Mutating an antibody Fv against acyl carrier protein

The target is acyl carrier protein from Alphaproteobacteria: MASVKEIVLGAIKDINEDLDMEQFANPTDETPLYGDESELDSLSLVMLVGETEARINDEFDKAIVIASEKAMSMRNSPFRSIGALVEFIEGELAEA

The starting Fv, numbered sequentially along each chain, is: VH: EVQLQQSGPELVKPGASVKISCKASGYDINDYAINWVKQSPEKSLEWIGEMIPVLGLDTYNQNFKAKATLTVDQSSSTAYMQLKSLTSEDSAVYYCARAVVTTDISYRGALDVWGTGTTVTVSS VL: DIQMTQSPASLSASVGATVTITCRTSENINNYLAWYQQRQGKSPQLLVYAASNLFDGVPSRFSGSGSGTQYSLKINSLQSEDVARYYCQHGRGYPYTFGGGTQLEIK

Folding the sequences together gives this model.
Amino acid sequence: MASVKEIVLGAIKDINEDLDMEQFANPTDETPLYGDESELDSLSLVMLVGETEARINDEFDKAIVIASEKAMSMRNSPFRSIGALVEFIEGELAEA
Amino acid sequence: EVQLQQSGPELVKPGASVKISCKASGYDINDYAINWVKQSPEKSLEWIGEMIPVLGLDTYNQNFKAKATLTVDQSSSTAYMQLKSLTSEDSAVYYCARAVVTTDISYRGALDVWGTGTTVTVSS
Amino acid sequence: DIQMTQSPASLSASVGATVTITCRTSENINNYLAWYQQRQGKSPQLLVYAASNLFDGVPSRFSGSGSGTQYSLKINSLQSEDVARYYCQHGRGYPYTFGGGTQLEIK
Repeated sequence: MASVKEIVLGAIKDINEDLDMEQFANPTDETPLYGDESELDSLSLVMLVGETEARINDEFDKAIVIASEKAMSMRNSPFRSIGALVEFIEGELAEA
Repeated sequence: EVQLQQSGPELVKPGASVKISCKASGYDINDYAINWVKQSPEKSLEWIGEMIPVLGLDTYNQNFKAKATLTVDQSSSTAYMQLKSLTSEDSAVYYCARAVVTTDISYRGALDVWGTGTTVTVSS
Repeated sequence: DIQMTQSPASLSASVGATVTITCRTSENINNYLAWYQQRQGKSPQLLVYAASNLFDGVPSRFSGSGSGTQYSLKINSLQSEDVARYYCQHGRGYPYTFGGGTQLEIK
């Protein structure tokens, strides 16, 4: 019953548990995940993507891949913000 | 026997470009990010940017956004940094260095293996 | 950007001495601090990560401590092979920044 956004926010909460990053105190669709305005380092970002993928596939009984050639080739990266990631995942689920 | 082997020294003219290679061996490059660091003749260290091969993402220190371009060729396990519009201020030793991206959060931002270094000398 | 103020810039000590290098940060870095050793003509090598965790293979005479905005690297029983330049670096977020370095010599 969890939405894609709820799953992404849950994964962020768990990754941020010991990091206490200000950008995730009151997250929105515009909250950055990757880029100049994000405090999320490469290790945390890769962990977030992997954890989100596992939870999404478990919740929706699917086998989507978030870290994919499709995601890497997009001009507007799905990893730039919470909203971008949610939208990408929803698109992948609709195609699966 | 994890190694980051960098290309050899470069002597170049002002205004030229160089492309430095960093060949990774002994590990899976998708488990790490590749960072690039400048060491000036005065021995100061300055972070240039990071490439995350598994996600195909790069990020840059604002001071280097107009200077550096980071790429990776996953089939050859080789990272590259291109420096353009070189001036004498770009004369330095350049290092690649890896950061763990798949496990223990305590390693956050730490650079556990450094490359052999590439000296770039820009003639005046 | 987080400023990293490393001190002293240089120091000289006898074999067997204990030395301490400090690193102050302009804001809390949540213990995401690393220490590196660079011997003459060599690449830097990781000594300490997360402020106090000794990297694999590093001698136990090295130790890191601190929290918040104040961190230290301590070398007990100084050896001649410890002659090197030492750097702190924060990894809290982008951009990563380094301290100015400390040159350690044996007198």

The structures and binding effects described here are model predictions, and experiments might show something different.

1. Problem: What does VH L57A, in CDR-H2, do? Solution: Affinity is expected to stay about the same. Leucine lies against target Y34 and F79, while alanine reaches only Y34. New contacts to that tyrosine from VH E50 and VL Y94 may compensate. The starting Fv remains the template, the best design so far and the basis of the next mutant.

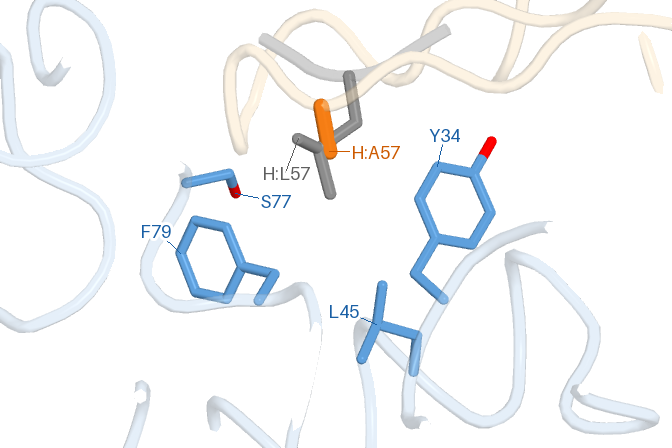
VH L57A beside target Y34 and F79, with the old side chain gray, the new one orange and target residues blue. These views use one predicted model apiece and draw its polar contacts as dashes; some don't hold up in repeat predictions, and the text doesn't count them.

2. Problem: How does VH D58V/VL Y96P, in CDR-H2 and CDR-L3, fare? Solution: It is expected to bind about as well as the template, which stays. VH 58 loses its backbone hydrogen bond to target Y34, and VL 96 its faint contact with target D41. The Fv shifts, and a new backbone hydrogen bond between VH V54 and target E69 may offset the losses.

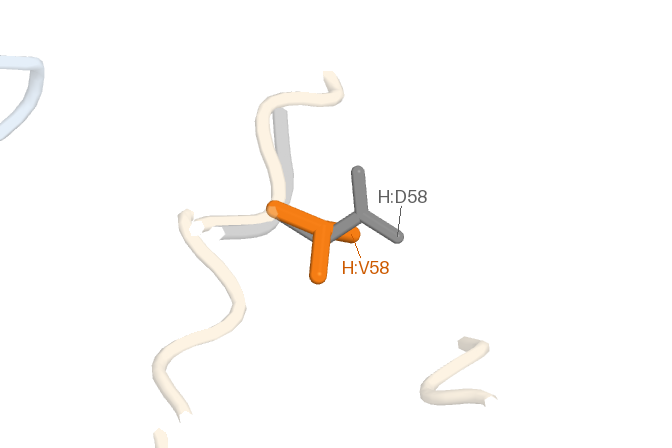
VH D58V, with the old binder laid onto the new pose and no target residue near enough to draw.

3. Problem: What follows from VL N30K, in CDR-L1? Solution: Little change in affinity is expected. Asparagine hydrogen-bonds to the backbone of target L19, whereas lysine only brushes target D18, L19 and D20, so that bond seems dispensable. The template is unchanged.

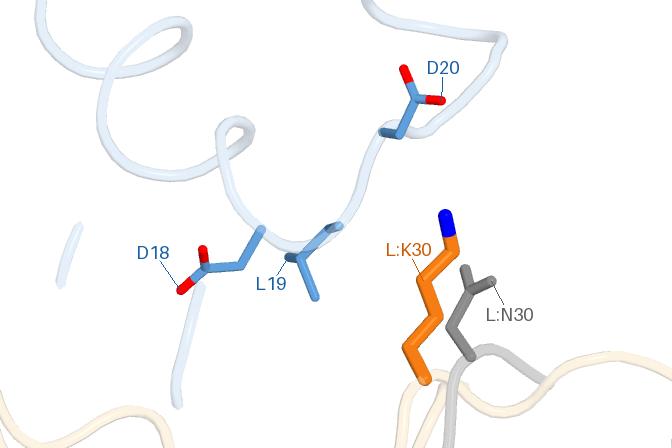
VL N30K near target D18, L19 and D20.

4. Problem: What is the effect of VH T59S/VL R92K, in CDR-H2 and CDR-L3? Solution: The pair is expected to enhance affinity and enters the template. Serine still rests on target Y34, but trades threonine's backbone hydrogen bond to it for a bond to the backbone of target G35. Lysine gives up arginine's salt bridge with target E39, while nearby VL Y94 gains packing and a hydrogen bond with target Y34. A closer fit around this target loop may be the reason, though neither mutation can be credited alone.

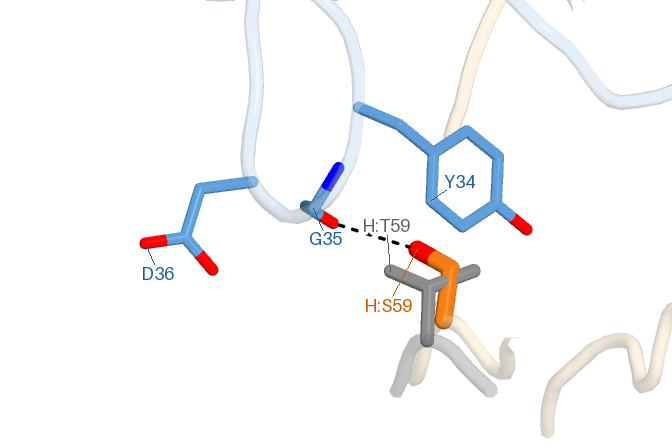
VH T59S with target Y34, G35 and D36.

5. Problem: What happens with VH V101A, in CDR-H3? Solution: This mutant is expected to be a much weaker binder and is dropped. Valine fits against S42, L43 and V46 on a target helix, and alanine merely grazes L43. The two missing methyl groups probably leave this largely hydrophobic patch poorly covered.

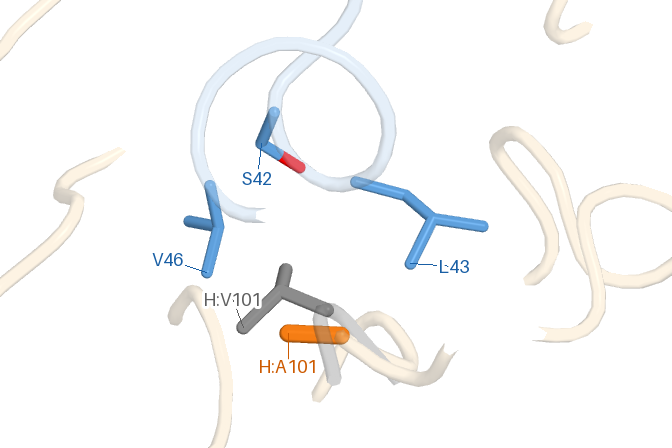
VH V101A facing target S42, L43 and V46.

6. Problem: How does VH R108G, in CDR-H3, compare with the template? Solution: It is expected to reduce affinity sharply, so arginine stays. Its long side chain lies along target L19 and D41 and forms a salt bridge with D41. Glycine offers only a backbone hydrogen bond to that aspartate, apparently a poor substitute for both charge and packing.

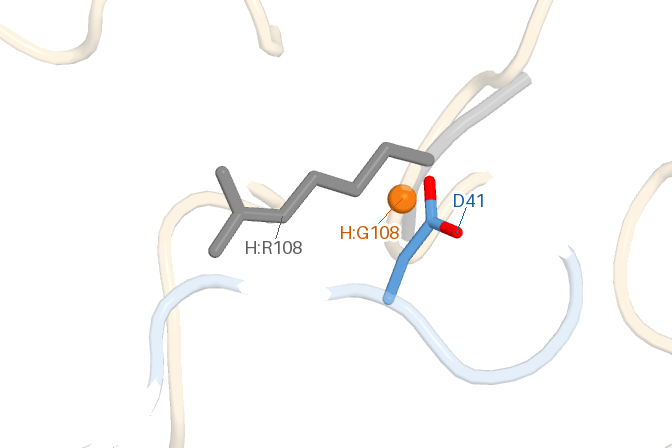
VH R108G and target D41, with the old binder laid onto the new pose.

7. Problem: What does VH A33N, in CDR-H1, change? Solution: Predicted affinity holds level, and the template is kept. Alanine scarcely reaches target S42, while asparagine hydrogen-bonds to it. However, VH V101 loses its packing against target S42 and L43, and VH L55 against target V46, which may cancel the gain.

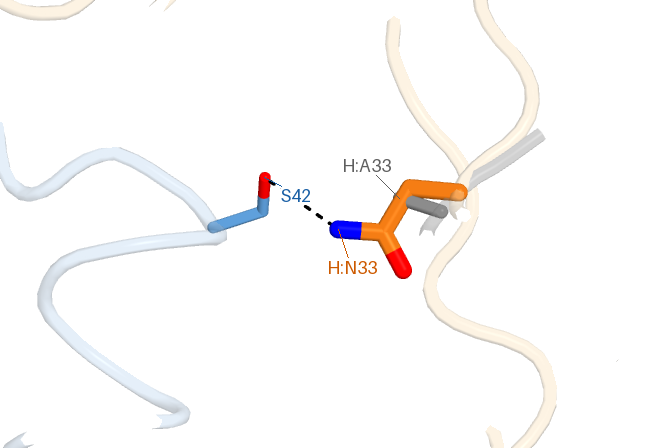
VH A33N next to target S42.

8. Problem: What comes of VH T102G, in CDR-H3? Solution: The mutant is expected to be a stronger binder and becomes the template. Threonine only skims target V46, whereas glycine makes a backbone-to-backbone hydrogen bond with target L43. VH V54 also regains contact with target V46. Removing the side chain plausibly lets the loop settle against the helix.

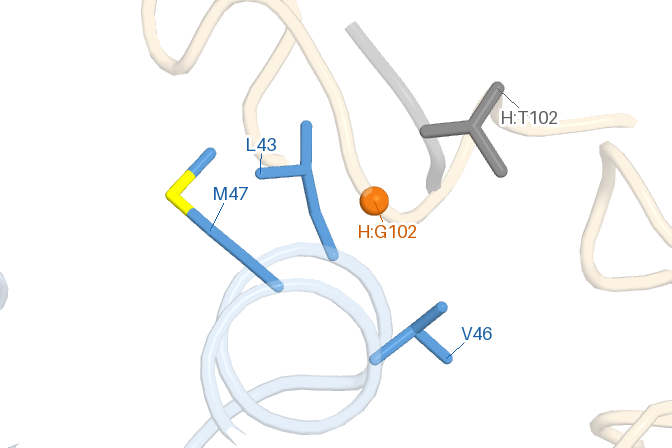
VH T102G alongside target L43, V46 and M47.

9. Problem: How does VH L57K/I105S, in CDR-H2 and CDR-H3, fare? Solution: A far weaker binder is expected, and neither mutation is kept. In the template, leucine covers target Y34 and F79, and isoleucine meets target D18, L19 and L43. The mutant cannot be placed reliably on the target, so its contacts are unknown. Making two hydrophobic contact residues polar is a likely cause, but their shares cannot be separated.

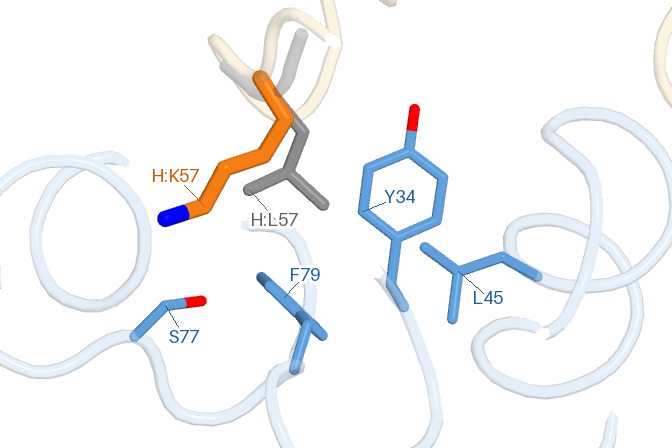
VH L57K laid onto the earlier design's pose, near target Y34 and F79.

10. Problem: What does VH L55P/G102S, in CDR-H2 and CDR-H3, do? Solution: It is expected to reduce affinity greatly and is set aside. Leucine spans target L45, V46, V49, A67 and F79, while proline reaches just A67 and M72. Serine lacks glycine's backbone bond to target L43 and only brushes target M47, and the Fv shifts. Poorer hydrophobic coverage, altered loop shapes or both could be responsible.

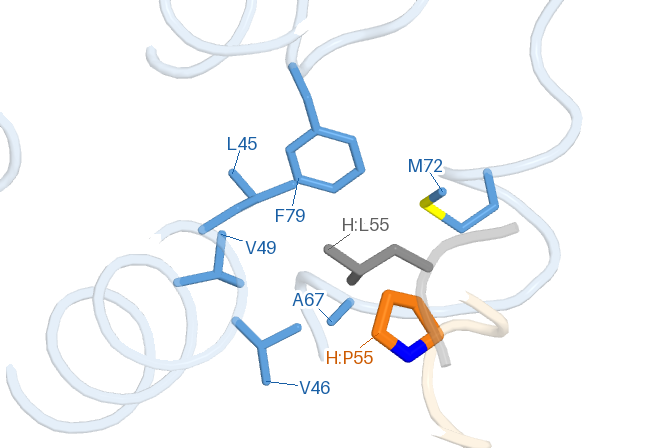
VH L55P with target L45, V46, V49, A67, M72 and F79.

11. Problem: What is the effect of VH V101R, in CDR-H3? Solution: Expected affinity falls steeply, so valine stays. No dependable bound structure emerges for this mutant. A long, charged arginine probably cannot be accommodated where valine meets target S42, L43 and V46. Together with the alanine result, this suggests a site selective for size and hydrophobicity.

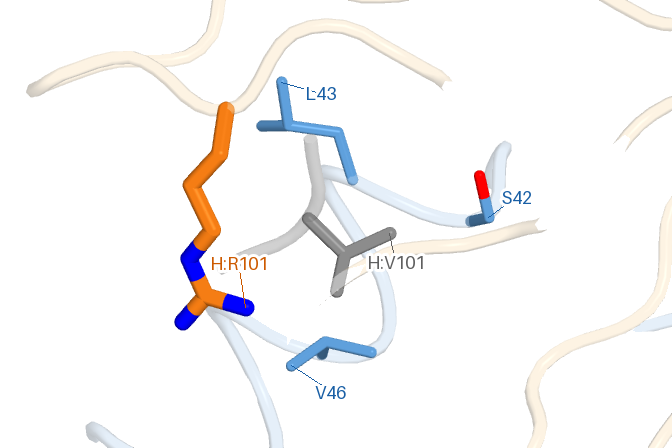
VH V101R laid onto the earlier design's pose, by target S42, L43 and V46.

12. Problem: What happens with VH S59T/V100L, in CDR-H2 and CDR-H3? Solution: The pair is expected to reduce affinity severely and is discarded. In the template, serine engages target Y34 and G35, and valine hardly contacts target L43. The mutant's placement is too uncertain to give new contacts, and the old ones do not explain so large a loss, especially as the starting Fv has threonine at VH 59.

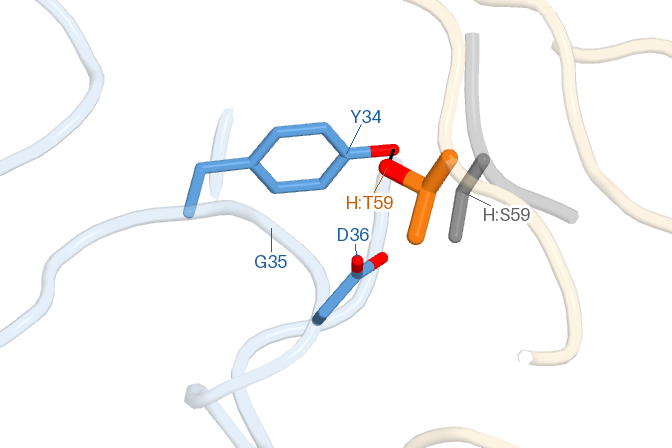
VH S59T near target Y34, G35 and D36.

13. Problem: How does VH S59N, in CDR-H2, compare? Solution: It is expected to be an equally good binder, or nearly so. Asparagine preserves serine's contact with target Y34 and hydrogen bond to the target G35 backbone, adding some packing on G35. Either small polar residue seems to suit this loop, and the template keeps serine.

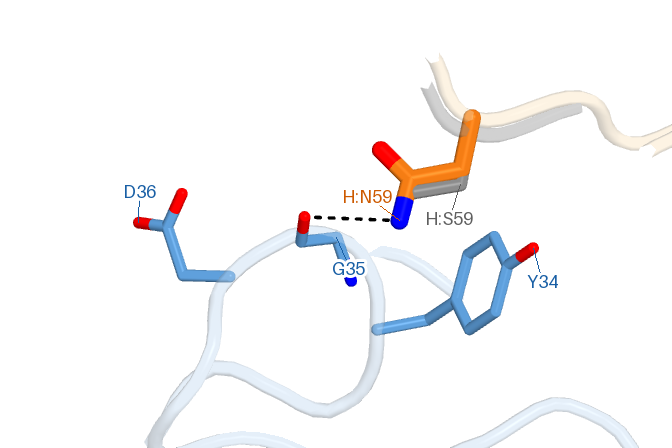
VH S59N beside target Y34, G35 and D36.

14. Problem: What follows from VH T103D/I105Y, both in CDR-H3? Solution: This mutant is expected to be a much weaker binder and is not retained. Tyrosine keeps isoleucine's contacts with target D18, L19 and L43 and adds I15 and M47. Aspartate, like threonine, only grazes target L43 and M47, and VH G102 loses its backbone bond. A charge beside hydrophobic residues or crowding by the ring may outweigh the extra packing.

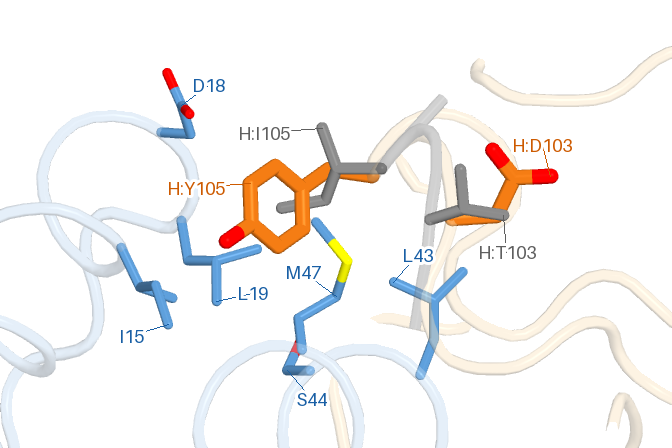
VH T103D/I105Y with target I15, D18, L19, L43 and M47.

15. Problem: What does VL Y32K, in CDR-L1, do? Solution: A large reduction in affinity is expected, and tyrosine stays. Lysine turns a marginal contact with target D18 into packing and a salt bridge. Yet the Fv shifts, breaking the hydrogen bond from VH E50 to target S42 and parting VH I52 from target Y34. The local gain seems to cost more elsewhere.

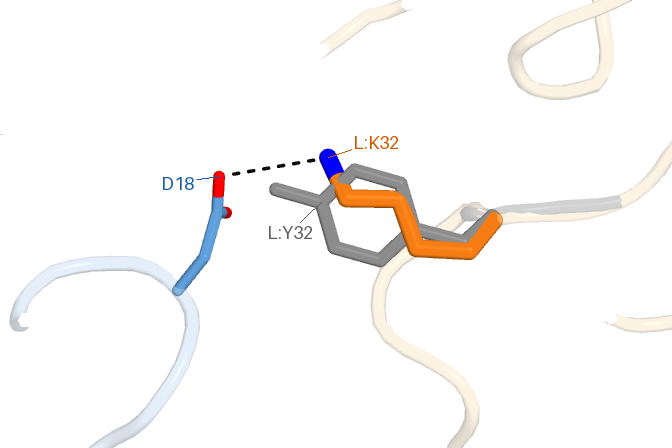
VL Y32K and target D18, with the old binder laid onto the new pose.

16. Problem: What comes of VH V100R, in CDR-H3? Solution: It is expected to enhance affinity and joins the template. Arginine, like valine, scarcely meets target L43, so the benefit is probably indirect. VH R108 gains packing on target L43 and a hydrogen bond to target S44, and VH I105 reaches target M47. These may outweigh the losses, which include the VH G102 backbone bond and the contact of VH L55 with target F79.

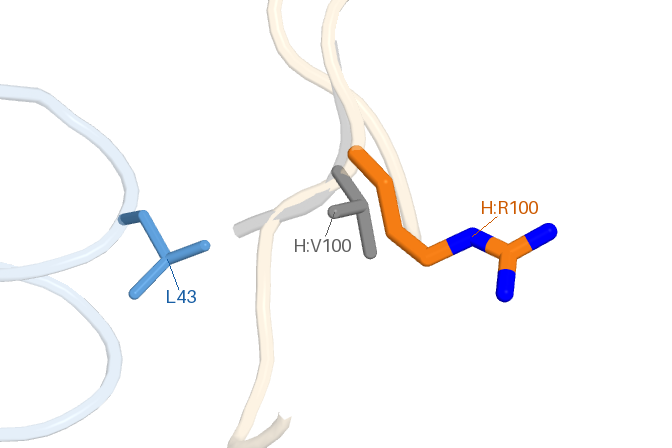
VH V100R near target L43.

17. Problem: How does VH S59Y/R108T, in CDR-H2 and CDR-H3, fare? Solution: It is expected to be a far weaker binder, leaving the template as it is. Tyrosine keeps serine's contact with target G35 but loses Y34. Arginine forms salt bridges with target D18 and D41 and also engages L19, L43 and S44, whereas threonine only hydrogen-bonds to D41. Losing arginine probably matters, given VH R108G, though the tyrosine may contribute.

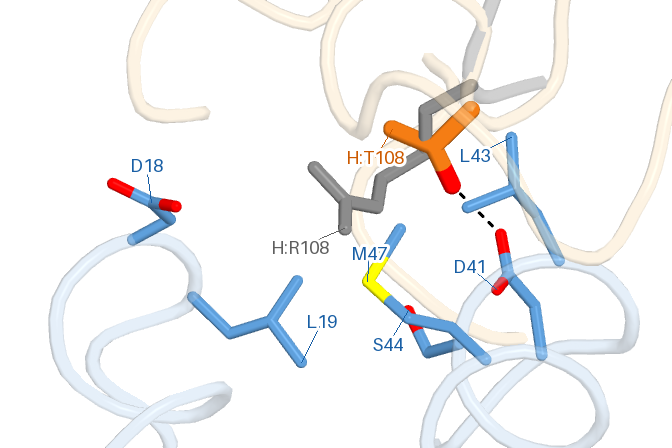
VH R108T with target D18, L19, D41, L43 and S44.

18. Problem: What is the effect of VL Y32D, in CDR-L1? Solution: The mutation is expected to reduce affinity greatly and is not kept. In this template, tyrosine hydrogen-bonds to target D18 and rests on D18 and L19. Aspartate makes no lasting contact, and VH R108 loses its hold on target L43 and S44. Repulsion from target D18 is possible, but lysine also fares poorly here, suggesting that the tyrosine itself matters.

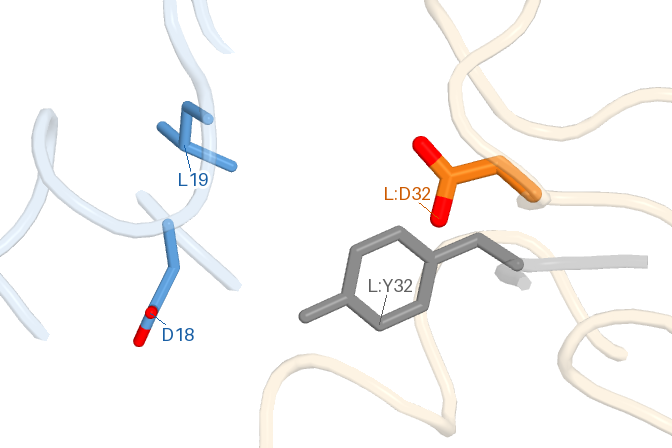
VL Y32D facing target D18 and L19.

The best design overall carries VH T59S/V100R/T102G and VL R92K. It is expected to be a much stronger binder than the starting Fv, and its interface is predicted with confidence: VH: EVQLQQSGPELVKPGASVKISCKASGYDINDYAINWVKQSPEKSLEWIGEMIPVLGLDSYNQNFKAKATLTVDQSSSTAYMQLKSLTSEDSAVYYCARARVGTDISYRGALDVWGTGTTVTVSS VL: DIQMTQSPASLSASVGATVTITCRTSENINNYLAWYQQRQGKSPQLLVYAASNLFDGVPSRFSGSGSGTQYSLKINSLQSEDVARYYCQHGKGYPYTFGGGTQLEIK

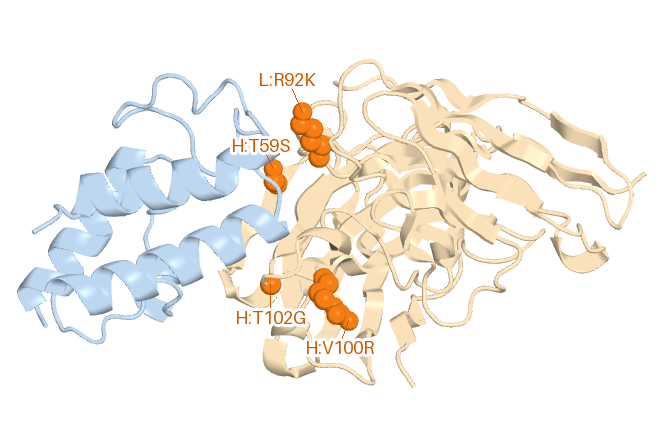
The final complex, with the target pale blue, the binder pale orange and side chains that differ from the start as orange spheres.

Against this target, the predictions favor hydrophobic side chains on and beside the helix that begins at target S42. VH V101 supplies a compact one for target S42, L43 and V46, and VH L55 a larger one for target L45, V46 and A67. VH I105 meets target M47, though it and VH L55 are mutated only in pairs. At the acidic edge, they favor the long, positive VH R108 bridging target D18 and D41, with the aromatic VL Y32 against target D18 and L19.

Around target Y34 and G35, they favor serine or asparagine at VH 59, supported by VL Y94. Glycine at VH 102 and arginine at VH 100 seem to help by arranging CDR-H3. The predictions argue against shrinking or charging VH 101, shortening VH 108, placing either charge at VL 32, or making VH 57 and 105 polar together. They also caution against adding a hydrogen bond or salt bridge at the expense of the surrounding fit.